# A Minibinder on a Histidine Phosphatase Family Protein from Chitinophaga

The surface that the binder covers is mostly helical. It mixes exposed aromatic rings with acidic and basic side chains, so it offers both greasy patches and charges to pair with. The target is a histidine phosphatase family protein from Chitinophaga, and the binder is a 66-residue minibinder. Every structure here is computed, not measured, and "better" or "worse" binding reflects only how the predicted interfaces score.

Target sequence: MRYVVILLLSCMACQQPLTERQPVPVSEDSTFLTGVFYLVRHAQECDSTMLTDSGYAKAGALYRFLKDSGVQRIYITPNSSARETAESLRTYAQIDTVTYTPDSSGEDLLYEITRREDWGKRLLIIGQQKTLVPVIRSLKAKAPVDSVKETDYSSLFIVRKSRDTAMCKRIRY

Starting binder sequence: QLKINPNMSEEENLDVAAKELVERIKKGEPKETIAKLAKEFAEALGPDASESLNKRVKMLGEAAKA

Co-folded model of the target and the binder:
């Protein structure tokens, strides 16, 4: 009787060791990634990956809008335009800035957040035109738009995520 | 007046210098004085520092607008 019970538990435990490896979080496993997420596209750039004059003005507006919002870390794509978009927040507000790789699903961003234990925090995500909506959806929120327009550099998406809910709204800055 | 701090990284030196230059601009110091300080600091720091310093001053100046 005890040996049979132990045998059945051993079969279930064999499947449990496959879950001991820390799986890379994907959209289905993002329930623990709680917090407040501010998402913006990097500011306007020219062909040389420098910001335009409008891009520098937009980065300044982002700083003025978010400097007192309690952002604890900034996640940027590894291009110079994203870095310049974050620069005043990094320098004046002294907010730690780290990189992630843009992808079509947001998986690398969620991995980078997970490995730093950045859940339950207020984060700024600077991304690209085509990656913002996928990231919002990977956080289990309904995106308020199907896509970010090529000319839109003024949308700020705010995702408020708990274990039970994820809400996203868009504001202009 | 802008001095390189050898105990700080190049990036930290650029951050400190850019903040100081923006403050001098806000106080209304002459443009020629600002440009001279920036040039001398960047030349002392390294071969690519002038572009980085000028960009940082521009970015921080935009952020400092009311």
């Amino acid at each position: 009787m005890r040996y049979v019970v132990i045998l059945l538990l051993s079969c279930m435990a064999c499947q449990q060791p496959l879950t001991e490896r820390q799986p890379v979080p994907v959209s289905e496993d993002s329930t623990f990634l709680t917090g407040v997420f501010y998402l913006v596209r990097h500011a306007q750039e020219c062909d040389s990956t420098m910001l335009t004059d409008s891009g520098y003005a937009k980065a300044g507006a982002l700083y003025r809008f978010l400097k007192d919002s309690g952002v604890q870390r900034i996640y940027i794509t590894p291009n110079s335009s994203a870095r310049e978009t974050a620069e005043s927040l990094r320098t004046y507000a002294q907010i730690d800035t780290v990189t992630y790789t843009p992808d079509s699903s947001g998986e690398d961003l969620l991995y980078e957040i997970t490995r730093r234990e950045d859940w339950g925090k207020r984060l700024l995500i600077i991304g690209q035109q085509k990656t913002l909506v996928p990231v919002i959806r990977s956080l289990k929120a309904k995106a308020p738009v199907d896509s970010v327009k090529e000319t839109d550099y003024s949308s700020l998406f705010i995702v408020r995520k708990s274990r039970d809910t994820a809400m996203c709204k868009r504001i202009r800055y | 007046q802008l001095k390189i701090n050898p105990n700080m990284s190049e990036e930290e030196n650029l951050d400190v210098a850019a903040k100081e230059l923006v403050e001098r601009i806000k106080k209304g110091e002459p443009k020629e004085t600002i440009a001279k300080l920036a040039k001398e600091f960047a030349e002392a720091l390294g071969p690519d520092a002038s572009e980085s310093l000028n960009k940082r001053v521009k970015m921080l100046g935009e952020a400092a607008k009311a």

On the target, Tyr56, Tyr63 and Tyr92 supply the rings, Asp53, Glu84 and Glu87 the negative charges, and Arg64 and Arg90 positive ones. The binder meets them with helix 1 and helix 3. The starting design is the first baseline.

## 1. Mutant M59I

What happens when Met59, on binder helix 3, becomes isoleucine?

Result: the mutant ranks far better in the predictions and becomes the baseline. Both side chains pack on target Tyr56, Glu84 and Glu87, and both residues keep a backbone hydrogen bond to Ser88. Binder Lys55 also gains a hydrogen bond to the backbone of Thr49. The likely reason is that branched isoleucine is stiffer than methionine and gives up less freedom on binding.

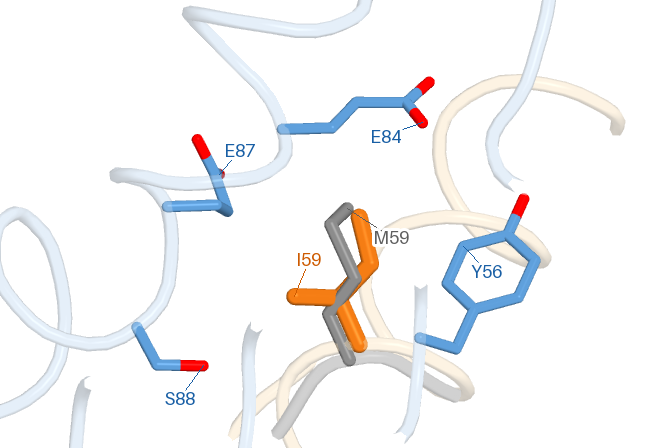
M59I beside target Tyr56, Glu84, Glu87 and Ser88, with the old side chain in gray, the new one in orange and the target's residues in blue. Only one of the repeated predictions is pictured each time, with dashes for its possible hydrogen bonds; the text goes by what most predictions agree on, which may be fewer bonds.

## 2. Mutant K19A + L60N

What if Lys19 on helix 1 becomes alanine while Leu60 on helix 3 becomes asparagine?

Result: this pair is expected to hurt badly, and the baseline stays. Lys19 packs on target Thr91 and Tyr92, and Leu60 on Ser88, Thr91 and Tyr92. The mutant has no reliable predicted placement, so its new contacts cannot be read. Polar asparagine probably suits leucine's greasy site poorly, but the two edits are not separated.

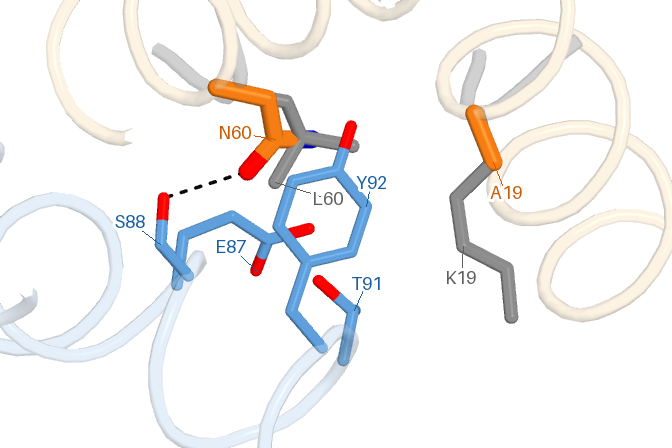
K19A and L60N near target Glu87, Ser88, Thr91 and Tyr92.

## 3. Mutant K36Q + I59M

How does the baseline respond when Lys36 on helix 2 becomes glutamine and Ile59 returns to methionine?

Result: the mutant ranks far worse by prediction, so Ile59 is kept. Position 36 has no steady target contact before or after. Met59 recovers the same packing and backbone hydrogen bond that Ile59 has. Lys19 gains a hydrogen bond to the backbone of Thr91, while Lys55 loses its own to Thr49. The drop fits the first mutant, with methionine's flexibility again the likely cost.

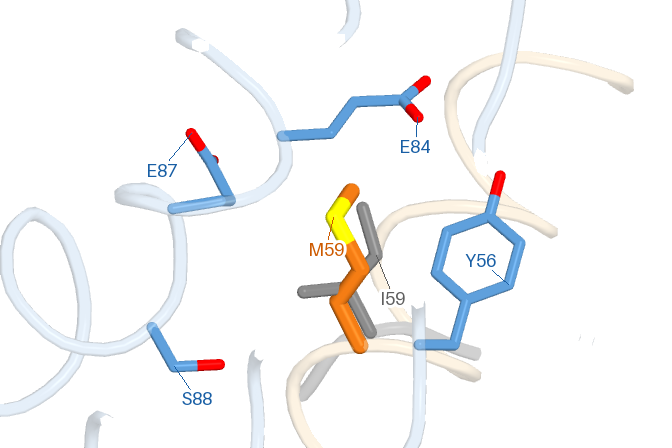
I59M beside target Tyr56, Glu84, Glu87 and Ser88.

## 4. Mutant E11D + K19R + K55R + A63F

Three of these edits preserve charge, at positions 11 and 19 on helix 1 and 55 on helix 3; the fourth puts phenylalanine at Ala63 on helix 3. What is the combined effect?

Result: far worse in the computed ranking, with the baseline unchanged. In the baseline, Glu11 pairs with target Arg90, Lys19 packs on Thr91 and Tyr92, Lys55 pairs with Glu84, and Ala63 packs on Tyr63 and Tyr92. No dependable pose shows what replaces these. Phenylalanine may be too bulky for alanine's place, though the blame cannot be assigned among four edits.

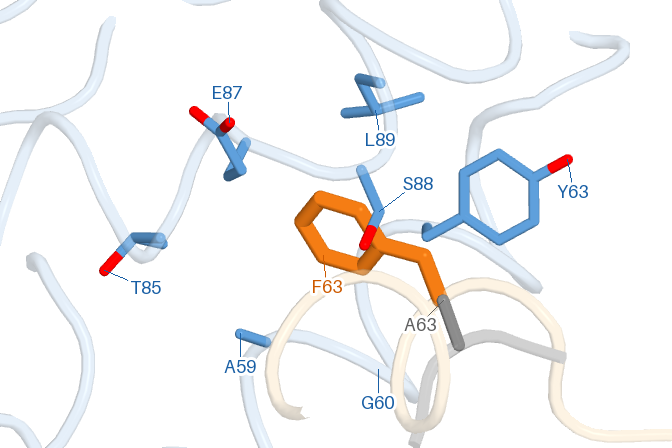
A63F, with the mutant laid onto the earlier design's pose, near target Gly60, Tyr63, Glu87 and Ser88.

## 5. Mutant K58R + A64L

Both edits lie on helix 3: Lys58 becomes arginine and Ala64 becomes leucine. Does the pair help or hurt?

Result: it is expected to help, and both edits enter the baseline. Arg58 keeps lysine's salt bridge with target Asp53 and its packing on Tyr56. Leu64 packs on Tyr92, which Ala64 hardly reaches. Lys65 gains a backbone hydrogen bond to Arg64, while Asp15 loses packing on Thr91 and Leu60 loses its backbone hydrogen bond to Tyr92. Leucine's larger greasy surface is a plausible source of the gain, but neither edit is tested alone.

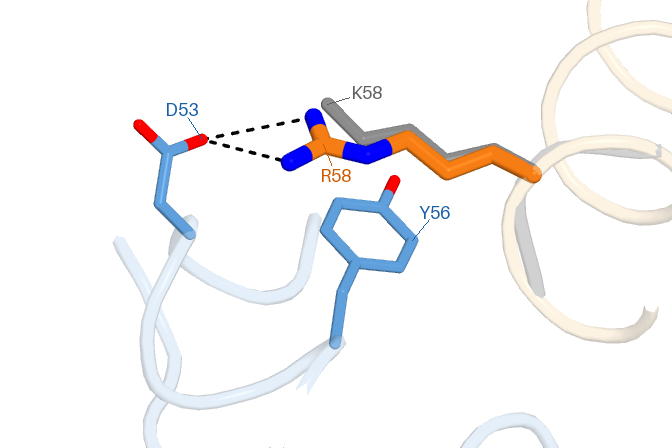
K58R beside target Asp53 and Tyr56.

## 6. Mutant R58L + E62D + K65R + A66G

What follows when Arg58 becomes leucine, Glu62 aspartate, Lys65 arginine and Ala66 glycine, all at or just past the end of helix 3?

Result: the mutant ranks far worse in the model, and the baseline holds. Arg58 pairs with target Asp53 and packs on Tyr56; Glu62 packs on Tyr56; the backbones of Glu62 and Lys65 hydrogen-bond to Arg64. Ala66 has no steady contact. The new arrangement is not predicted with confidence. Leucine cannot pair with Asp53, which may contribute, but the edits are not isolated.

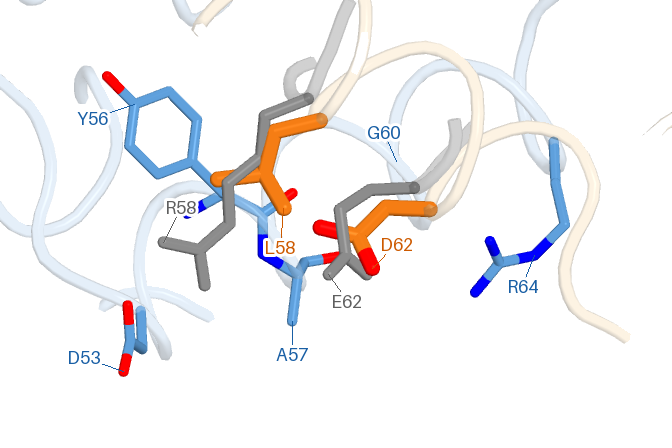
R58L and E62D near target Asp53, Tyr56, Ala57, Gly60 and Arg64.

## 7. Mutant K19N + V22Y

On helix 1, Lys19 becomes asparagine and Val22 becomes tyrosine. Is the added ring useful?

Result: the pair is predicted to be far worse, and is not carried forward. Tyr22 packs on target Tyr92, Ala93 and Gln94, where Val22 makes only slight contact with Tyr92. Asn19 swaps packing on Thr91 and Tyr92 for a hydrogen bond to Gln94. Meanwhile, Glu11 and Asp15 both lose their salt bridges with Arg90. Those lost charge pairs probably outweigh the new contacts.

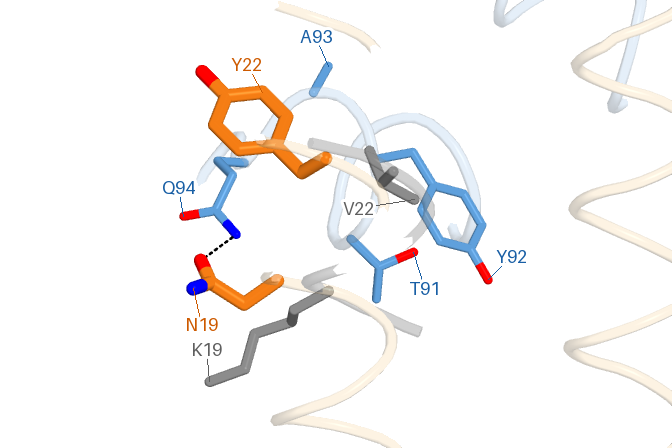
K19N and V22Y near target Thr91, Tyr92, Ala93 and Gln94, with the old binder laid onto the new pose.

## 8. Mutant E11A + R58M + I59V + K65E

What if Glu11 becomes alanine, Arg58 methionine, Ile59 valine and Lys65 glutamate?

Result: far worse by prediction; the baseline remains. Ala11 loses the salt bridge with target Arg90, and Met58 keeps packing on Tyr56 but loses the one with Asp53. Val59 no longer packs on Glu84, and Lys55 stops pairing with that residue. Glu65 retains the backbone hydrogen bond to Arg64. Three missing charge pairs are a reasonable explanation, without singling out one edit.

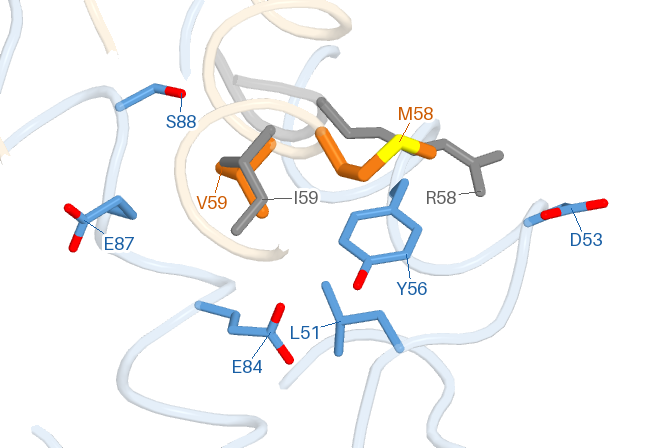
R58M and I59V near target Asp53, Tyr56, Glu84, Glu87 and Ser88.

## 9. Mutant L60M

How well does methionine replace Leu60 on helix 3 when nothing else changes?

Result: this single edit is expected to hurt severely, so Leu60 stays in the baseline. Met60 still packs on target Thr91 and Tyr92 and gains a backbone hydrogen bond to Tyr92, but it loses packing on Ser88. Glu11 also loses its salt bridge with Arg90. Methionine's more flexible chain may fill the site less well.

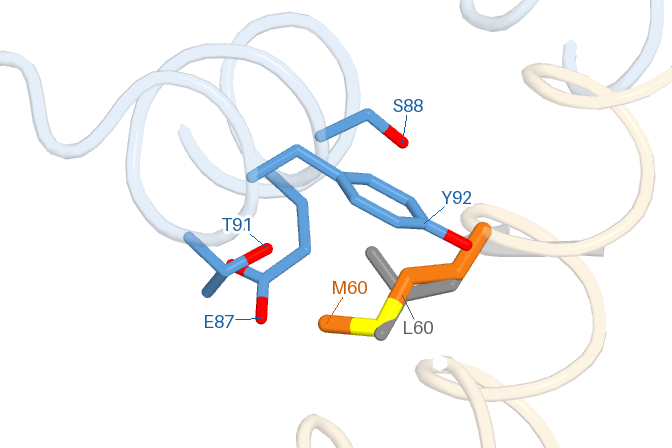
L60M beside target Glu87, Ser88, Thr91 and Tyr92.

## 10. Mutant E11D + K55R

Two charge-preserving edits come together, one on helix 1 and one on helix 3. Do they matter?

Result: the mutant ranks about level with the baseline, which is kept. Asp11 no longer reaches target Arg90, plausibly because its side chain is shorter. Arg55 keeps the salt bridge with Glu84 but loses the hydrogen bond to the backbone of Thr49 and sits near the like-charged Arg83. The contacts alone suggest a loss, so they do not explain the tie.

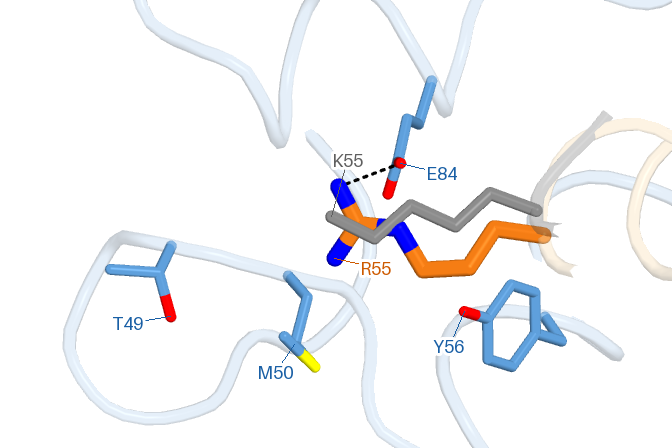
K55R beside target Thr49, Met50, Tyr56 and Glu84.

## 11. Mutant K26A + I59M

Lys26 on helix 1 becomes alanine, and Ile59 again becomes methionine. What changes?

Result: the prediction is far worse, and neither edit is adopted. Position 26 has no steady target contact either way. Met59 packs as Ile59 does but loses the backbone hydrogen bond to Ser88. Arg58 and Glu62 gain contacts with Asp53 and Ala57, while Glu11 and Asp15 lose their salt bridges with Arg90. Methionine's flexibility remains a consistent suspect.

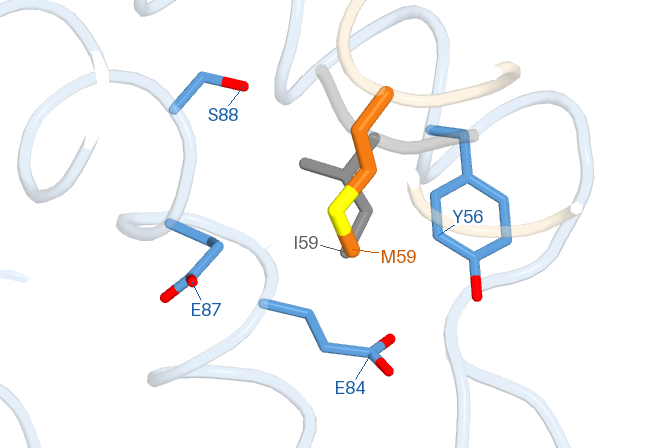
I59M beside target Tyr56, Glu84, Glu87 and Ser88.

## 12. Mutant E11D

What does the helix 1 edit E11D do on its own?

Result: it ranks worse in the predictions, and the baseline keeps Glu11. Glutamate pairs with target Arg90; aspartate makes no steady contact, probably because it is shorter. Since E11D + K55R roughly ties the baseline, K55R appears to offset this loss when Asp11 is present.

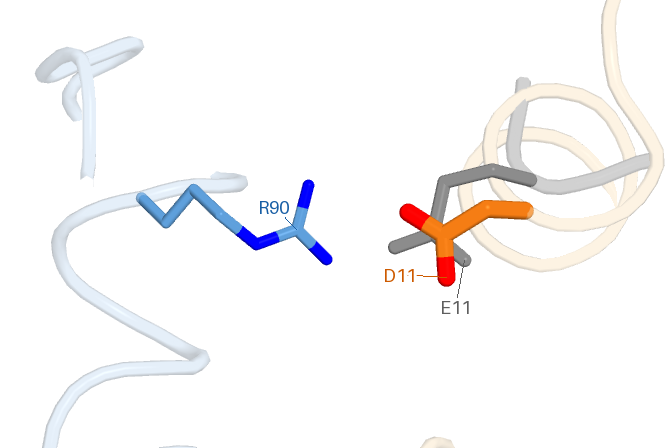
E11D beside target Arg90.

## 13. Mutant R58L + L60M

What happens when two neighboring contact positions on helix 3 become leucine and methionine?

Result: the pair is expected to hurt greatly, leaving the baseline as it is. Leu58 still packs on target Tyr56 but loses the salt bridge with Asp53. Met60 keeps only its packing on Tyr92, and Lys19 gains a hydrogen bond to the backbone of Thr91. L60M is already harmful alone, so the share due to the lost charge at 58 is uncertain.

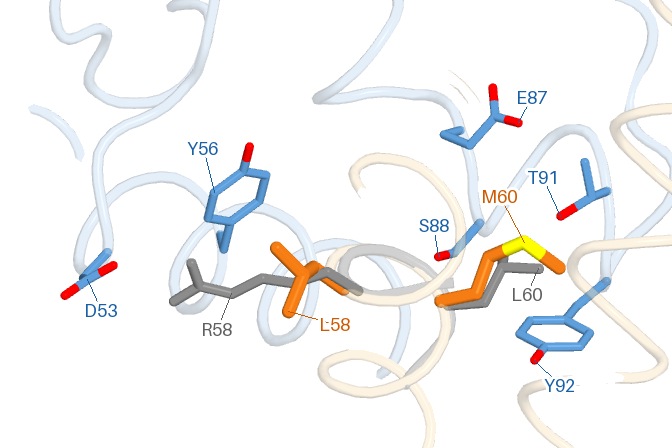
R58L and L60M near target Asp53, Tyr56, Glu87, Ser88, Thr91 and Tyr92.

## 14. Mutant E11D + K19I + K26R + K55R

Now E11D and K55R return together with K19I and K26R, both on helix 1. Where does this combination land?

Result: it ranks better by prediction, and all four edits join the baseline. Asp11 loses contact with target Arg90. Ile19 packs on Tyr92 but no longer on Thr91, and position 26 stays without steady contact. Arg55 keeps both the salt bridge with Glu84 and the hydrogen bond to the backbone of Thr49. Greasy isoleucine may suit Tyr92's ring, but K19I and K26R are not separated.

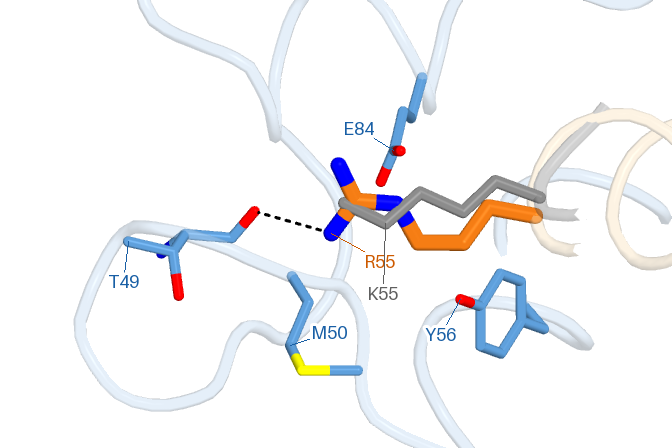
K55R beside target Thr49, Met50, Tyr56 and Glu84.

## 15. Mutant R56H + R58A + I59V + L60M

Four consecutive contact positions on helix 3, save for the untouched 57, change at once. Can the interface absorb it?

Result: the mutant ranks far worse in the model, and the baseline stands. Arg56 lies close to the like-charged target Arg90, Arg58 pairs with Asp53, Ile59 packs on Tyr56, Glu84 and Glu87, and Leu60 packs on Ser88 and Tyr92. The altered binder has no trustworthy pose. L60M is damaging alone on an earlier baseline; alanine's loss of charge at 58 may add to it.

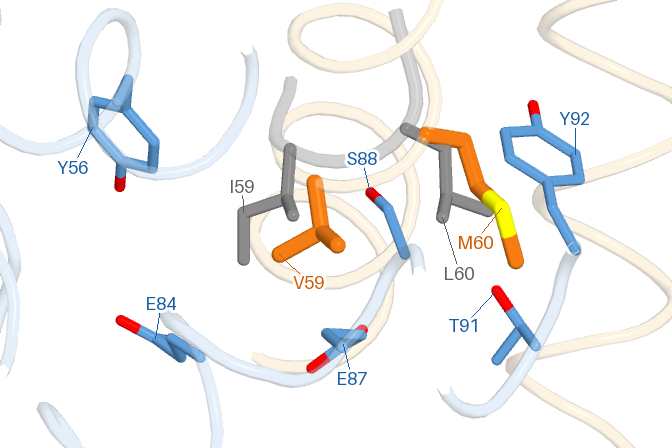
I59V and L60M, with the mutant laid onto the earlier design's pose, near target Tyr56, Glu84, Glu87, Ser88, Thr91 and Tyr92.

## 16. Mutant V22L + R56M + R58Y + A63S

What if Val22 becomes leucine, Arg56 methionine, Arg58 tyrosine and Ala63 serine?

Result: a far worse ranking is predicted, with no change to the baseline. Val22 contributes little, and Arg56 sits near like-charged target Arg90. Arg58 pairs with Asp53 and packs on Tyr56, while Ala63 packs on Tyr63 and Tyr92. The new contacts are too uncertain to compare. Tyrosine lacks arginine's positive charge, a possible cost among four unseparated edits.

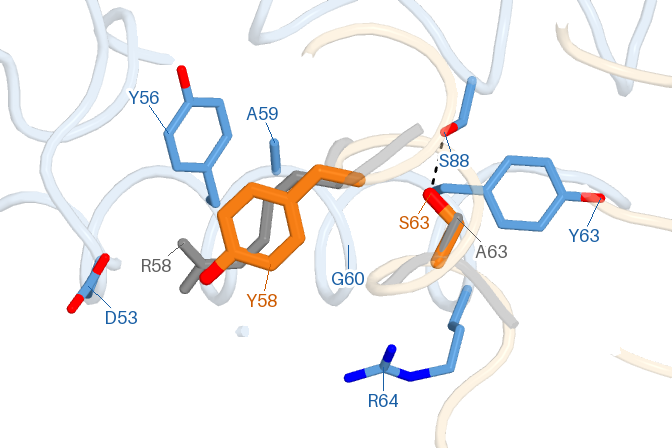
R58Y and A63S near target Asp53, Tyr56, Tyr63, Arg64 and Ser88.

## 17. Mutant I19F + R58H

Ile19 on helix 1 becomes phenylalanine, and Arg58 on helix 3 becomes histidine. Do these rings serve the site?

Result: they are expected to hurt badly together, and the baseline is retained. Ile19 packs on target Tyr92; Arg58 pairs with Asp53 and packs on Tyr56. The model gives no firm placement for the mutant. Histidine is a weaker and less certain positive charge than arginine, which may matter, but phenylalanine's effect cannot be split off.

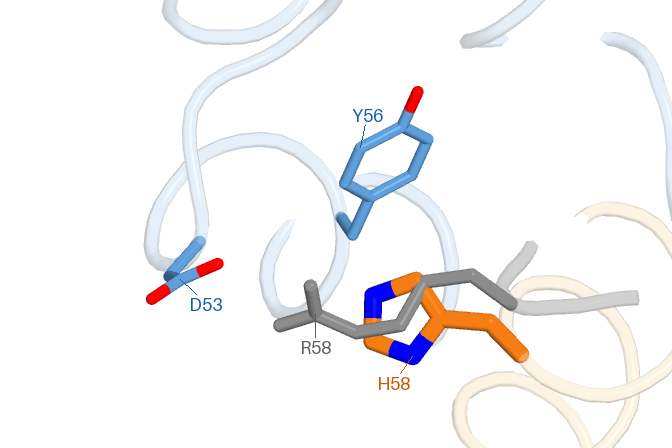
R58H beside target Asp53 and Tyr56.

## 18. Mutant L64F

Does phenylalanine improve on Leu64, near the end of helix 3?

Result: it ranks worse in the predictions, so leucine stays. Both side chains pack on target Tyr92, and Leu60 even gains packing on Glu87. The listed contacts do not explain the decline; phenylalanine's extra bulk is one possibility.

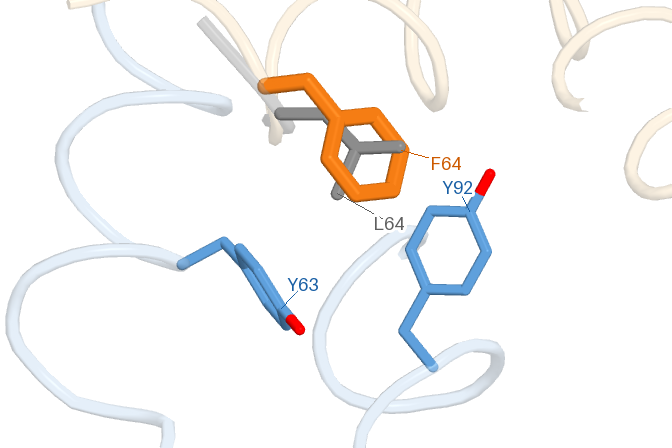
L64F beside target Tyr63 and Tyr92.

## The best design

The overall best is the mutant E11D + K19I + K26R + K55R, which also carries M59I, K58R and A64L from earlier baselines. It is predicted to rank far better than the starting design.

Final binder sequence: QLKINPNMSEDENLDVAAIELVERIRKGEPKETIAKLAKEFAEALGPDASESLNRRVRILGEALKA

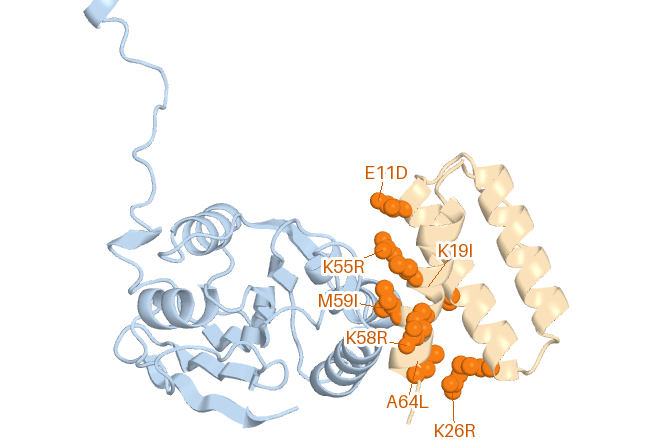
The whole final complex, with the target in pale blue, the binder in pale orange and the side chains that differ from the start as orange spheres.

## What this target wants from a binder

The predictions favor a helix 3 that carries most of the interface. Position 59 wants isoleucine against target Tyr56, Glu84 and Glu87: methionine ranks far worse each time it appears, and valine fails only in company. Position 60 wants leucine, since methionine alone is severely harmful. Position 64 favors leucine over phenylalanine on Tyr92, while its advantage over alanine comes bundled with K58R.

Charge belongs beside the greasy contacts. A full positive charge at 58 suits Asp53; every uncharged or weakly charged replacement fails, though always alongside other edits. Arginine at 55 suits Glu84 and seems to compensate for Asp11. Asp15 pairs with Arg90 in the final design, and mutants that lose this pair rank far worse, again with other changes present.

Some lessons stay open. Glutamate beats aspartate at 11 when tested alone, yet the final design carries aspartate, and restoring glutamate there is untested. Isoleucine at 19 is promising but not isolated. Small Ala63 is best left alone for now, as its larger or polar replacements appear only in failing combinations. Above all, the predictions advise against trading a well-packed side chain for a merely similar one: matching contacts do not guarantee a matching rank.